Researcher: The target is a RibD domain-containing riboflavin biosynthesis protein from Actinomycetota: MDAVDAPITLDRALTTTWGQGIGAEIMGRGKFGPQEGEWPDDGWRGWWGEEPPFRTPVVVLTHYAREPLHFDNGTSFHFMDATPKEALARAQELADGKDVRIGGGPSTIRQFLAADLVDFMHLVTVPITLGTGVLLWEGLDGIQDRFTVESTASASGLTHQFWNRATND

The starting design is an 86-residue minibinder: MYFFSHIPQFNDGLIEGIALKKEGDKFILRFKNEDHEYVDIEVDKDDPKQKKIVRALIEILKNSPDFYNSEKGRNEMLDFLEEELD

Modelled complex:
């Protein structure tokens, strides 16, 4: 047995399906780039070069409209000044029957959680203290009542939590 | 299912992004906070606990679209870092 691989077997098994069944993404402007305000004429096309890993349409939430960007690998970025509900509706159109994934950052995810638009989360807790950060639940009253949570620990030290929308509404 | 998220959460909260890199002889976990500032944590590659955590993060990052680089560049860098941990 390769001792290096044995501790991560569960982590691999639980994450190898990430991205399957995703037809569109949503992200905040800060995850797309560092610029604020009006778009500068500097040609910024995202952090990922010419082969962004998404391979789907991606909705970027921003108050400043911009022409869509298209990449040869099937990724496209679509810029919207929209509420979470409006952004989700657009992403669902683009997803063409597949799921929509919110890619973050944390403040954007909190907005969708606050709007009660998230059906499923796979959180991976890393047992390291950074000295900076904000718990995802900060400011989200009653969120634990909206989900059922299943938790499992990996031999690697990571903990996987699966949050599913509660079904007794 | 309409939404879901894959977010690494640390004991003291969420970060904007995560990267793994090599600087000289050292491995660095680099985290980007919500203010787009970087926090660096050195990895002791001789500590079995830290090695296990980093290998698990490498595996997760191979499946995550949040990593900065093209898909090809991300996978090549992560494969390189994984080999350097051995």
């Amino acid at each position: 047995m390769d001792a290096v691989d044995a501790p991560i077997t569960l982590d691999r098994a639980l994450t190898t399906t990430w991205g399957q069944g995703i037809g569109a993404e949503i992200m905040g402007r800060g995850k797309f780039g560092p610029q604020e305000g009006e778009w500068p004429d500097d040609g910024w096309r995202g952090w990922w070069g010419e082969e962004p890993p998404f391979r789907t349409p991606v909705v970027v939430l921003t108050h400043y409209a911009r022409e869509p960007l298209h990449f040869d690998n099937g990724t496209s970025f679509h810029f919207m000044d929209a509420t979470p509900k409006e952004a989700l509706a657009r992403a669902q159109e683009l997803a063409d029957g597949k799921d929509v994934r919110i890619g973050g950052g944390p403040s954007t995810i909190r907005q969708f959680l606050a709007a009660d638009l998230v059906d499923f989360m796979h959180l991976v807790t890393v047992p390291i203290t950074l000295g900076t950060g904000v718990l995802l639940w900060e400011g989200l009253d009653g969120i634990q009542d909206r989900f059922t949570v299943e938790s499992t620990a990996s031999a690697s030290g990571l903990t996987h939590q699966f949050w599913n929308r509660a079904t007794n509404d | 299912m309409y939404f879901f998220s894959h977010i690494p959460q640390f004991n003291d909260g969420l970060i904007e992004g995560i990267a793994l890199k090599k600087e000289g002889d050292k491995f660095i976990l680099r985290f980007k906070n919500e203010d787009h500032e970087y926090v660096d944590i050195e990895v002791d590659k001789d500590d079995p606990k830290q090695k296990k955590i980093v290998r698990a993060l490498i595996e997760i990052l191979k499946n995550s679209p949040d990593f900065y680089n093209s898909e090809k560049g991300r996978n090549e860098m992560l494969d390189f870092l994984e080999e350097e941990l051995d």

How does it sit?

Modeller: Every structure and outcome here is computed, not measured. The binder's first strand pairs with target Val124 and Val126, while binder Phe10, Asn11 and Asp12 follow the target loop from Pro127 to Gly131. The binder's first helix lies against target Arg12, Thr15, Trp18 and Leu158. In each variant, substitutions are made on the parent, the best design so far.

Researcher: Binder Asn63 hydrogen-bonds to the backbone of target Thr15 and rests on Trp18. Does asparagine 63 to leucine gain or lose affinity?

Modeller: It is predicted to lose affinity. Leucine still touches target Thr15 but leaves Trp18 and cannot make the side-chain hydrogen bond, which suggests this spot suits a polar residue.

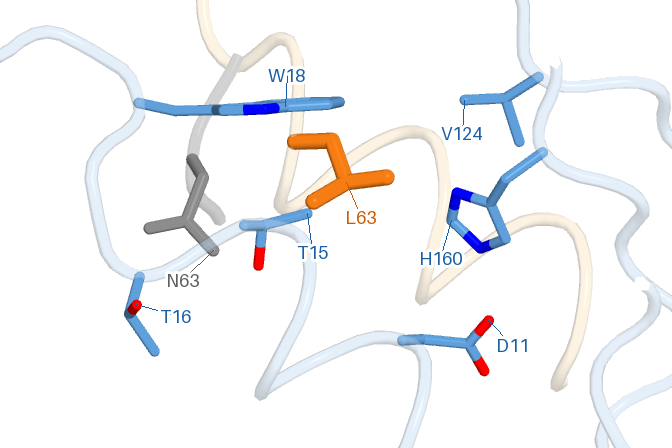
Asparagine 63 to leucine near target Thr15 and Trp18, with the old side chain gray, the new one orange and target residues blue. In every panel, a dashed line is a polar contact in that particular model; the description keeps to bonds found in a majority of the models.

Researcher: Binder Ile7 and Ser70 have no consistent target contact. Is isoleucine 7 to leucine, with serine 70 to glycine, harmful or helpful?

Modeller: Roughly neutral in the prediction. Leucine grazes target Val124 and glycine forms a backbone hydrogen bond with target Trp48, without a net advantage.

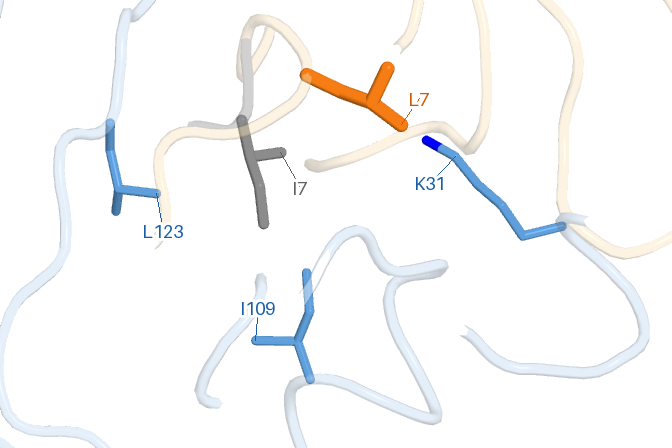
Isoleucine 7 to leucine, with target Lys31, Ile109 and Leu123.

Researcher: Binder Ile53 lies on target Pro127 and Ile128. Binder Arg55 contacts target Val4 and Ile8 and forms a salt bridge with Asp5, but sits near the like-charged Arg12. Do isoleucine 53 to leucine and arginine 55 to tyrosine make a better or worse binder?

Modeller: Predicted binding stays comparable. Leucine additionally reaches target Val126 and Leu158, while tyrosine only brushes Ile8. Extra packing and relief from repulsion may offset the lost salt bridge.

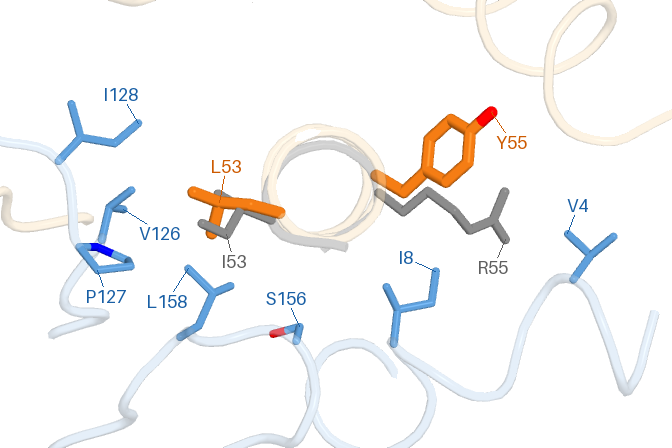
Isoleucine 53 to leucine and arginine 55 to tyrosine, with target Ile8, Pro127, Ile128 and Leu158.

Researcher: Binder Ser5 skims target Ile102 and His122, and binder His6 skims Trp18 and His122. Would one anticipate weaker binding from serine 5 to alanine with histidine 6 to asparagine?

Modeller: Yes, weaker binding is predicted. Asparagine settles on target Trp18 and alanine makes only faint contact, while binder Arg55 loses its salt bridge to target Asp5. Neither substitution can be blamed individually.

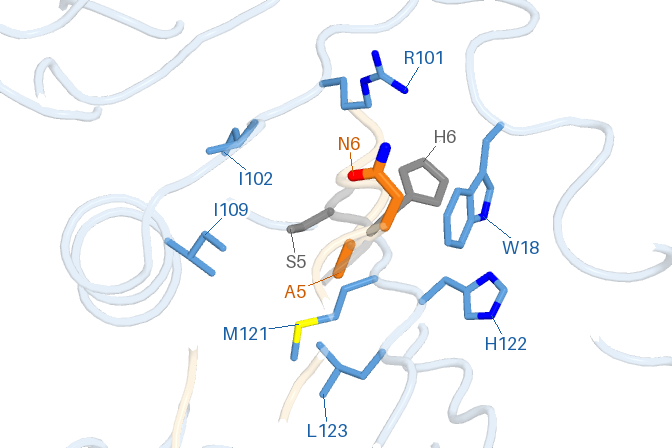
Serine 5 to alanine and histidine 6 to asparagine, with target Trp18, Ile102 and His122.

Researcher: Binder Phe10 sits against target Val126, Ile128 and Leu130, and binder Glu16 against Gly105. Verdict on phenylalanine 10 to tryptophan with glutamate 16 to glutamine?

Modeller: Detrimental, by prediction. Glutamine hydrogen-bonds to the backbone of target Gly30, but tryptophan holds no stable contact. Its larger ring may not fit that hydrophobic patch, though the pairing leaves the cause uncertain.

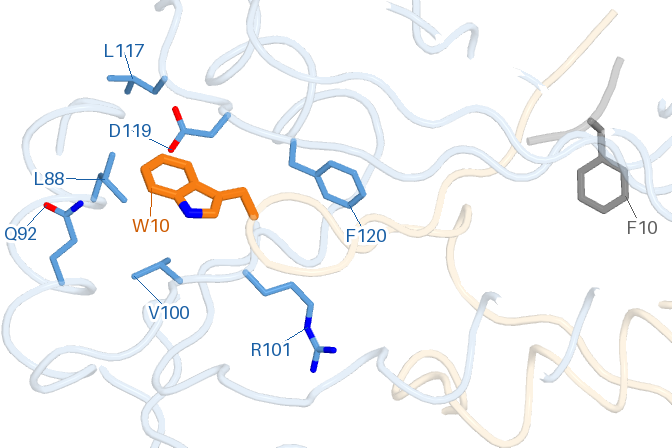
Phenylalanine 10 to tryptophan, with the old binder laid onto the new pose and target Leu88, Val100 and Phe120 drawn.

Researcher: Binder Tyr68 just reaches target Trp48. Does tyrosine 68 to glutamate gain or lose affinity?

Modeller: Neither; predicted affinity is conserved. Glutamate lies against target Trp47 instead, so an aromatic ring seems dispensable here.

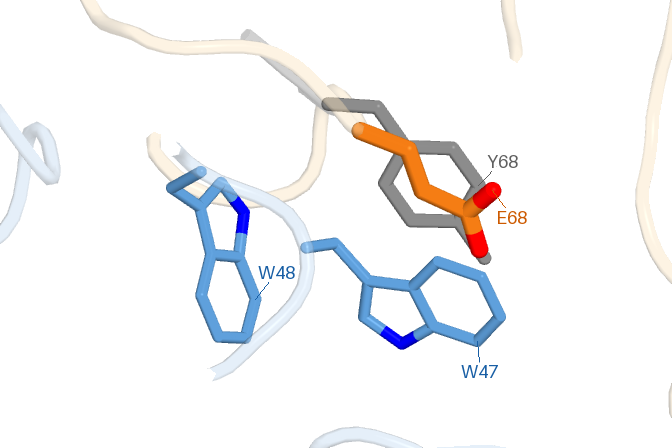
Tyrosine 68 to glutamate beside target Trp47 and Trp48.

Researcher: Binder Phe4 lightly touches target Arg101, Ile102, Phe120 and Met121, and binder Asn33 grazes Thr132. Is phenylalanine 4 to isoleucine, with asparagine 33 to aspartate, harmful or helpful?

Modeller: The prediction is about neutral. Neither new residue keeps a regular contact, and the old ones probably had little to give up.

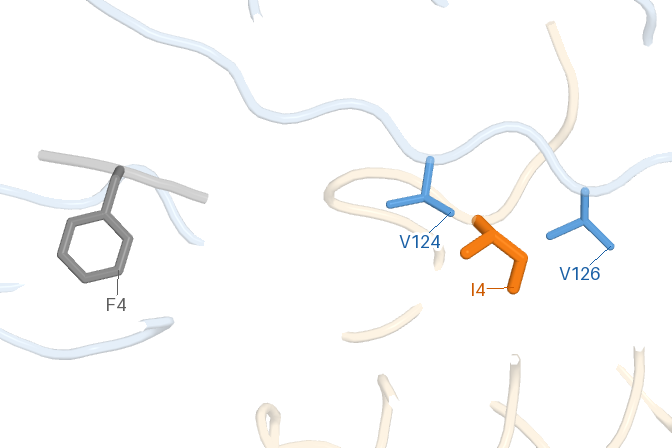
Phenylalanine 4 to isoleucine, with the old binder laid onto the new pose and target Val124 and Val126 drawn.

Researcher: Binder Ile60 rests on target Thr15, Trp18 and Val124, while binder His6 only skims Trp18 and His122. Better or worse with histidine 6 to asparagine and isoleucine 60 to valine?

Modeller: Comparable, as modelled. Asparagine again meets target Trp18, and valine keeps isoleucine's partners, suggesting that a smaller branched side chain suffices.

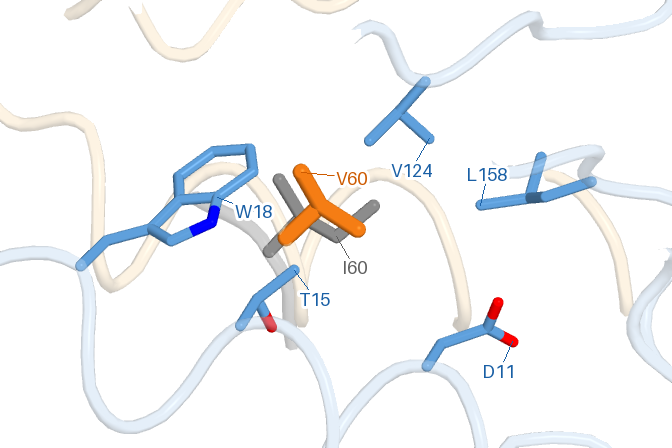
Isoleucine 60 to valine among target Thr15, Trp18 and Val124.

Researcher: Binder Ile7 lacks a consistent partner, and binder Gly13 skirts target Gly133, Val134 and Leu135. Should we expect weaker binding from isoleucine 7 to methionine with glycine 13 to phenylalanine?

Modeller: No, similar binding is expected. Methionine brushes target Ile109, Leu123 and Val124, and phenylalanine covers the target loop from Thr132 to Leu135. Binder Glu34 loses its salt bridge to target Arg110, and the added packing brings no net gain.

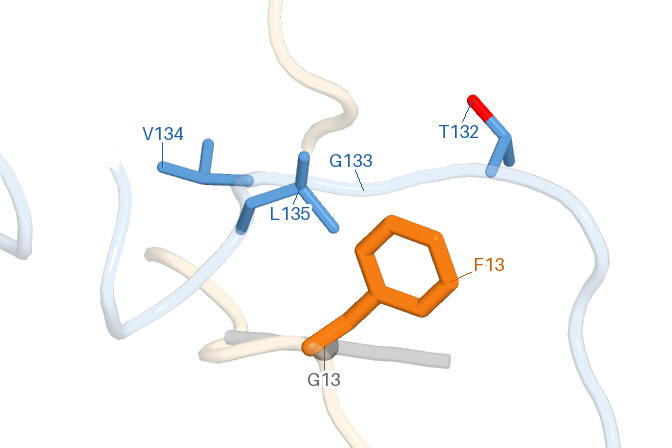
Glycine 13 to phenylalanine against target Thr132, Gly133, Val134 and Leu135.

Researcher: Binder Lys32 grazes target Trp47, and binder Phe4 has its light contacts around target Ile102 and Phe120. Verdict on phenylalanine 4 to isoleucine with lysine 32 to arginine?

Modeller: Predicted to be beneficial, so this becomes the parent. Arginine hydrogen-bonds to the backbone of target Gly30 and lies on Trp47, while isoleucine only skims Ile102 and Phe120. Binder Gln9 and Asp12 also gain hydrogen bonds. Arginine's flat, charged tip suits both an aromatic ring and a backbone carbonyl, making it a plausible contributor, but this variant doesn't isolate it.

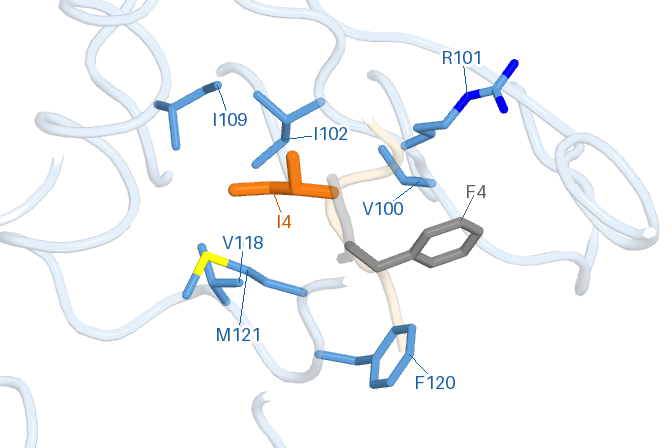
Phenylalanine 4 to isoleucine near target Arg101, Ile102 and Phe120.

Researcher: In this parent, binder Ser5 just touches target Arg101 and Ile102. Does serine 5 to alanine gain or lose affinity?

Modeller: It gains predicted affinity and is carried forward. Alanine packs against target Met121, and its backbone pairs with Phe120 and His122. A small nonpolar side chain probably lets the strands close together. It fared worse alongside Asn6 on the starting design, so context appears to matter.

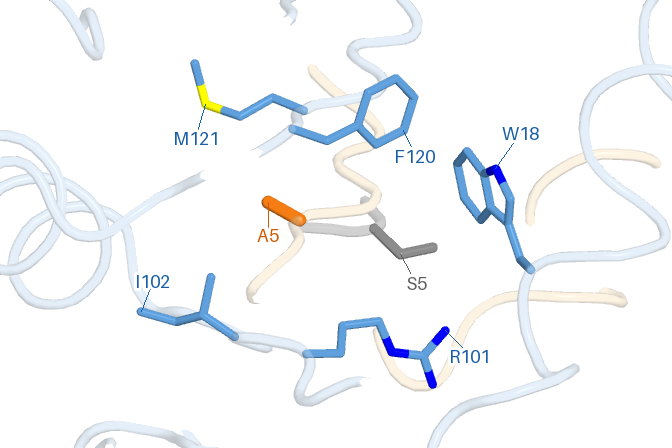
Serine 5 to alanine near target Ile102, Phe120 and Met121.

Researcher: Binder Gly13 still skirts target Gly133 to Leu135, and binder His36 rests on target Gly30 and Pro34. Is glycine 13 to tyrosine, with histidine 36 to asparagine, harmful or helpful?

Modeller: Very harmful in the prediction. Tyrosine covers target Thr132 to Leu135, but binder Asp12 loses its hydrogen bonds to Thr132 and Gly133, and asparagine hardly reaches Pro34. The ring may disturb its neighbour, although phenylalanine was tolerated on the starting design and losing histidine could also matter.

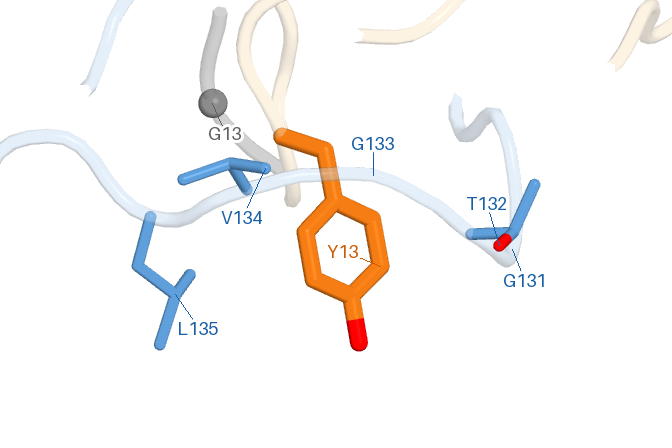
Glycine 13 to tyrosine beside the target loop from Gly131 to Leu135.

Researcher: Binder Ala56 sits against target Leu158. Does alanine 56 to asparagine make a better or worse binder?

Modeller: A worse one, as predicted. Asparagine leaves target Leu158 and only brushes Asp11 and Ser156. A larger, polar group is likely a poor match for that close hydrophobic contact.

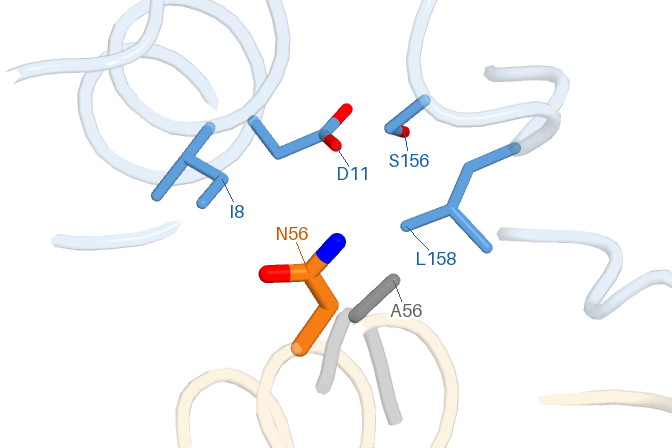
Alanine 56 to asparagine near target Asp11, Ser156 and Leu158.

Researcher: Binder Asp12 hydrogen-bonds along the target backbone from Leu130 to Gly133. Binder Glu16 contacts target Gly30, Lys31, Gly105 and Pro106. Would one anticipate weaker binding from aspartate 12 to glutamate with glutamate 16 to serine?

Modeller: Yes, the prediction is weaker. Glu12 keeps the bonds to target Leu130 and Gly131 but loses Thr132 and Gly133, and serine retains only Lys31. Position 12 may now be too long for its loop and position 16 too short for its site; the effects aren't separated.

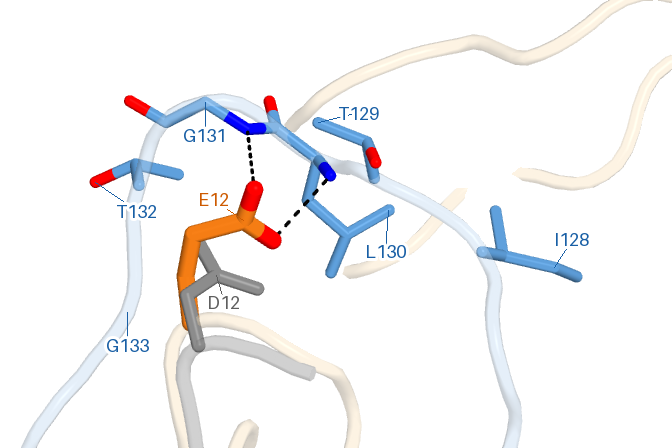
Aspartate 12 to glutamate in the target loop from Ile128 to Gly133.

Researcher: Binder Arg32 bonds to the backbone of target Gly30 and lies on Trp47. Verdict on arginine 32 to methionine?

Modeller: Strongly detrimental in the modelled complex. Methionine holds neither contact, and binder Tyr2 also loses target Asp99. Since lysine only grazed this site, length or charge alone seems insufficient, and arginine's broad hydrogen-bonding tip probably matters.

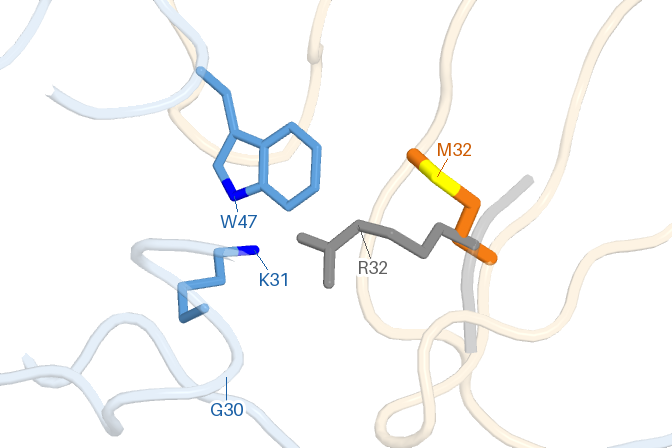
Arginine 32 to methionine near target Gly30, Lys31 and Trp47.

Researcher: Binder Ala19 has no regular partner, and binder His36 lies on target Gly30 and Pro34. Does alanine 19 to arginine, with histidine 36 to asparagine, gain or lose affinity?

Modeller: It loses affinity in the prediction. Neither new residue engages the target, and binder Asp12 again loses target Thr132 and Gly133. Both variants with Asn36 share that loss, which casts suspicion on removing histidine without proving it responsible.

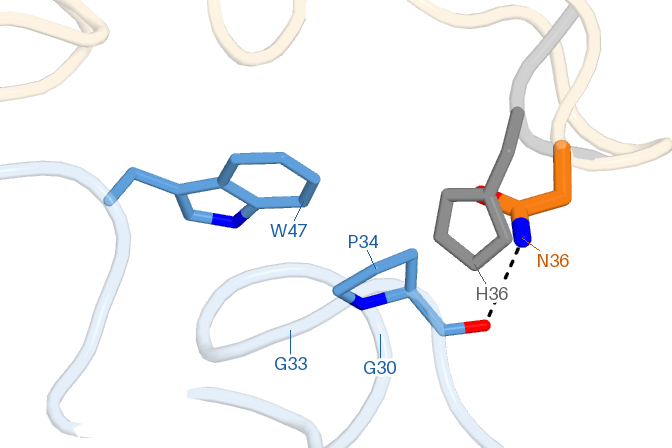
Histidine 36 to asparagine near target Gly30, Pro34 and Trp47.

Researcher: Binder Phe3 fills a hydrophobic pocket including target Ile26, Leu88, Val100, Ile102 and Phe112. Binder Phe67 bonds through its backbone to target Trp48. Is phenylalanine 3 to leucine, with phenylalanine 67 to tryptophan, harmful or helpful?

Modeller: Neither, according to the prediction, so the parent stays. Leucine keeps the pocket contacts except target Ile26, and tryptophan keeps the backbone bond. The pocket seems to accept either hydrophobic side chain.

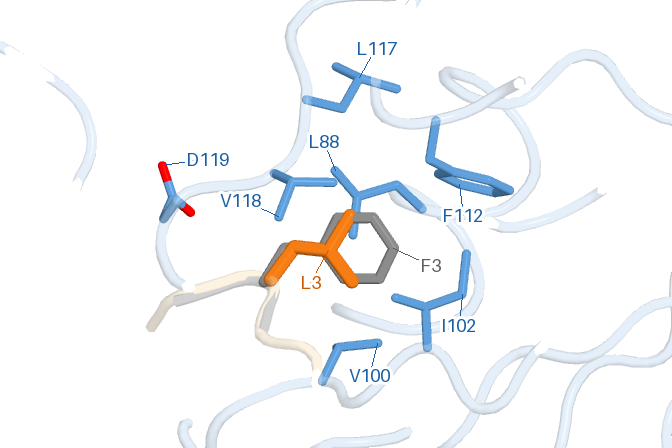
Phenylalanine 3 to leucine among target Leu88, Val100, Ile102 and Phe112.

Researcher: Binder Ile60 contacts target Thr15, Trp18, Val124 and Leu158, and binder Tyr68 lies on Trp47. Better or worse with isoleucine 60 to valine and tyrosine 68 to glutamate?

Modeller: A better binder is predicted, and both are kept. Valine retains only target Trp18 and glutamate stays on Trp47, so the contacts don't explain the gain. Each appeared in a neutral variant earlier, and neither earns the credit alone.

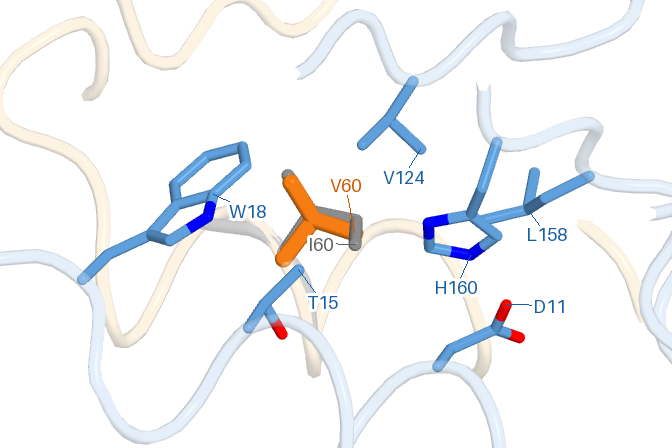
Isoleucine 60 to valine near target Thr15, Trp18, Val124 and Leu158.

Researcher: Which design comes out best overall?

Modeller: That one, carrying Ile4, Ala5, Arg32, Val60 and Glu68. It ranks far above the start, with a confidently predicted interface: MYFIAHIPQFNDGLIEGIALKKEGDKFILRFRNEDHEYVDIEVDKDDPKQKKIVRALIEVLKNSPDFENSEKGRNEMLDFLEEELD

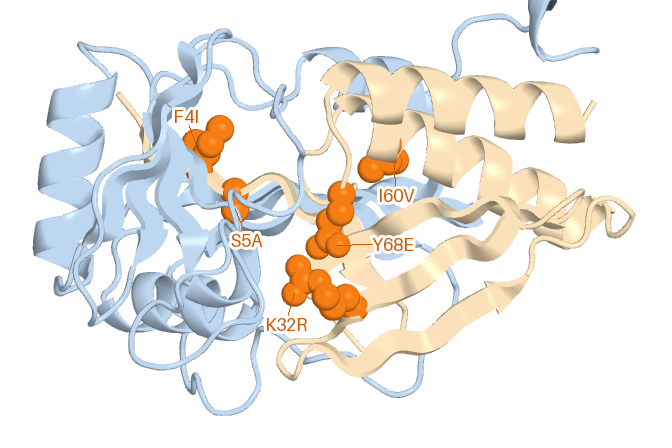
The final complex, with the target pale blue, the binder pale orange and side chains differing from the start as orange spheres.

Researcher: What does this target want from a binder?

Modeller: The predictions favor a first strand that pairs with the target backbone at Val100 and Ile102 and from Asp119 to Val126. On the binder, that strand carries a sizeable hydrophobic residue at 3, a small nonpolar one at 5 and phenylalanine at 10. They favor aspartate at binder position 12 for the target's Leu130 to Gly133 loop, and arginine at 32 for target Gly30 and Trp47. Along the binder helix, they favor alanine at 56, a branched hydrophobic residue at 60 and a polar one at 63.

They argue against methionine at 32, asparagine at 56 and leucine at 63. Paired substitutions give less certain warnings against enlarging binder positions 10 and 12, placing tyrosine at 13, or replacing Glu16 or His36.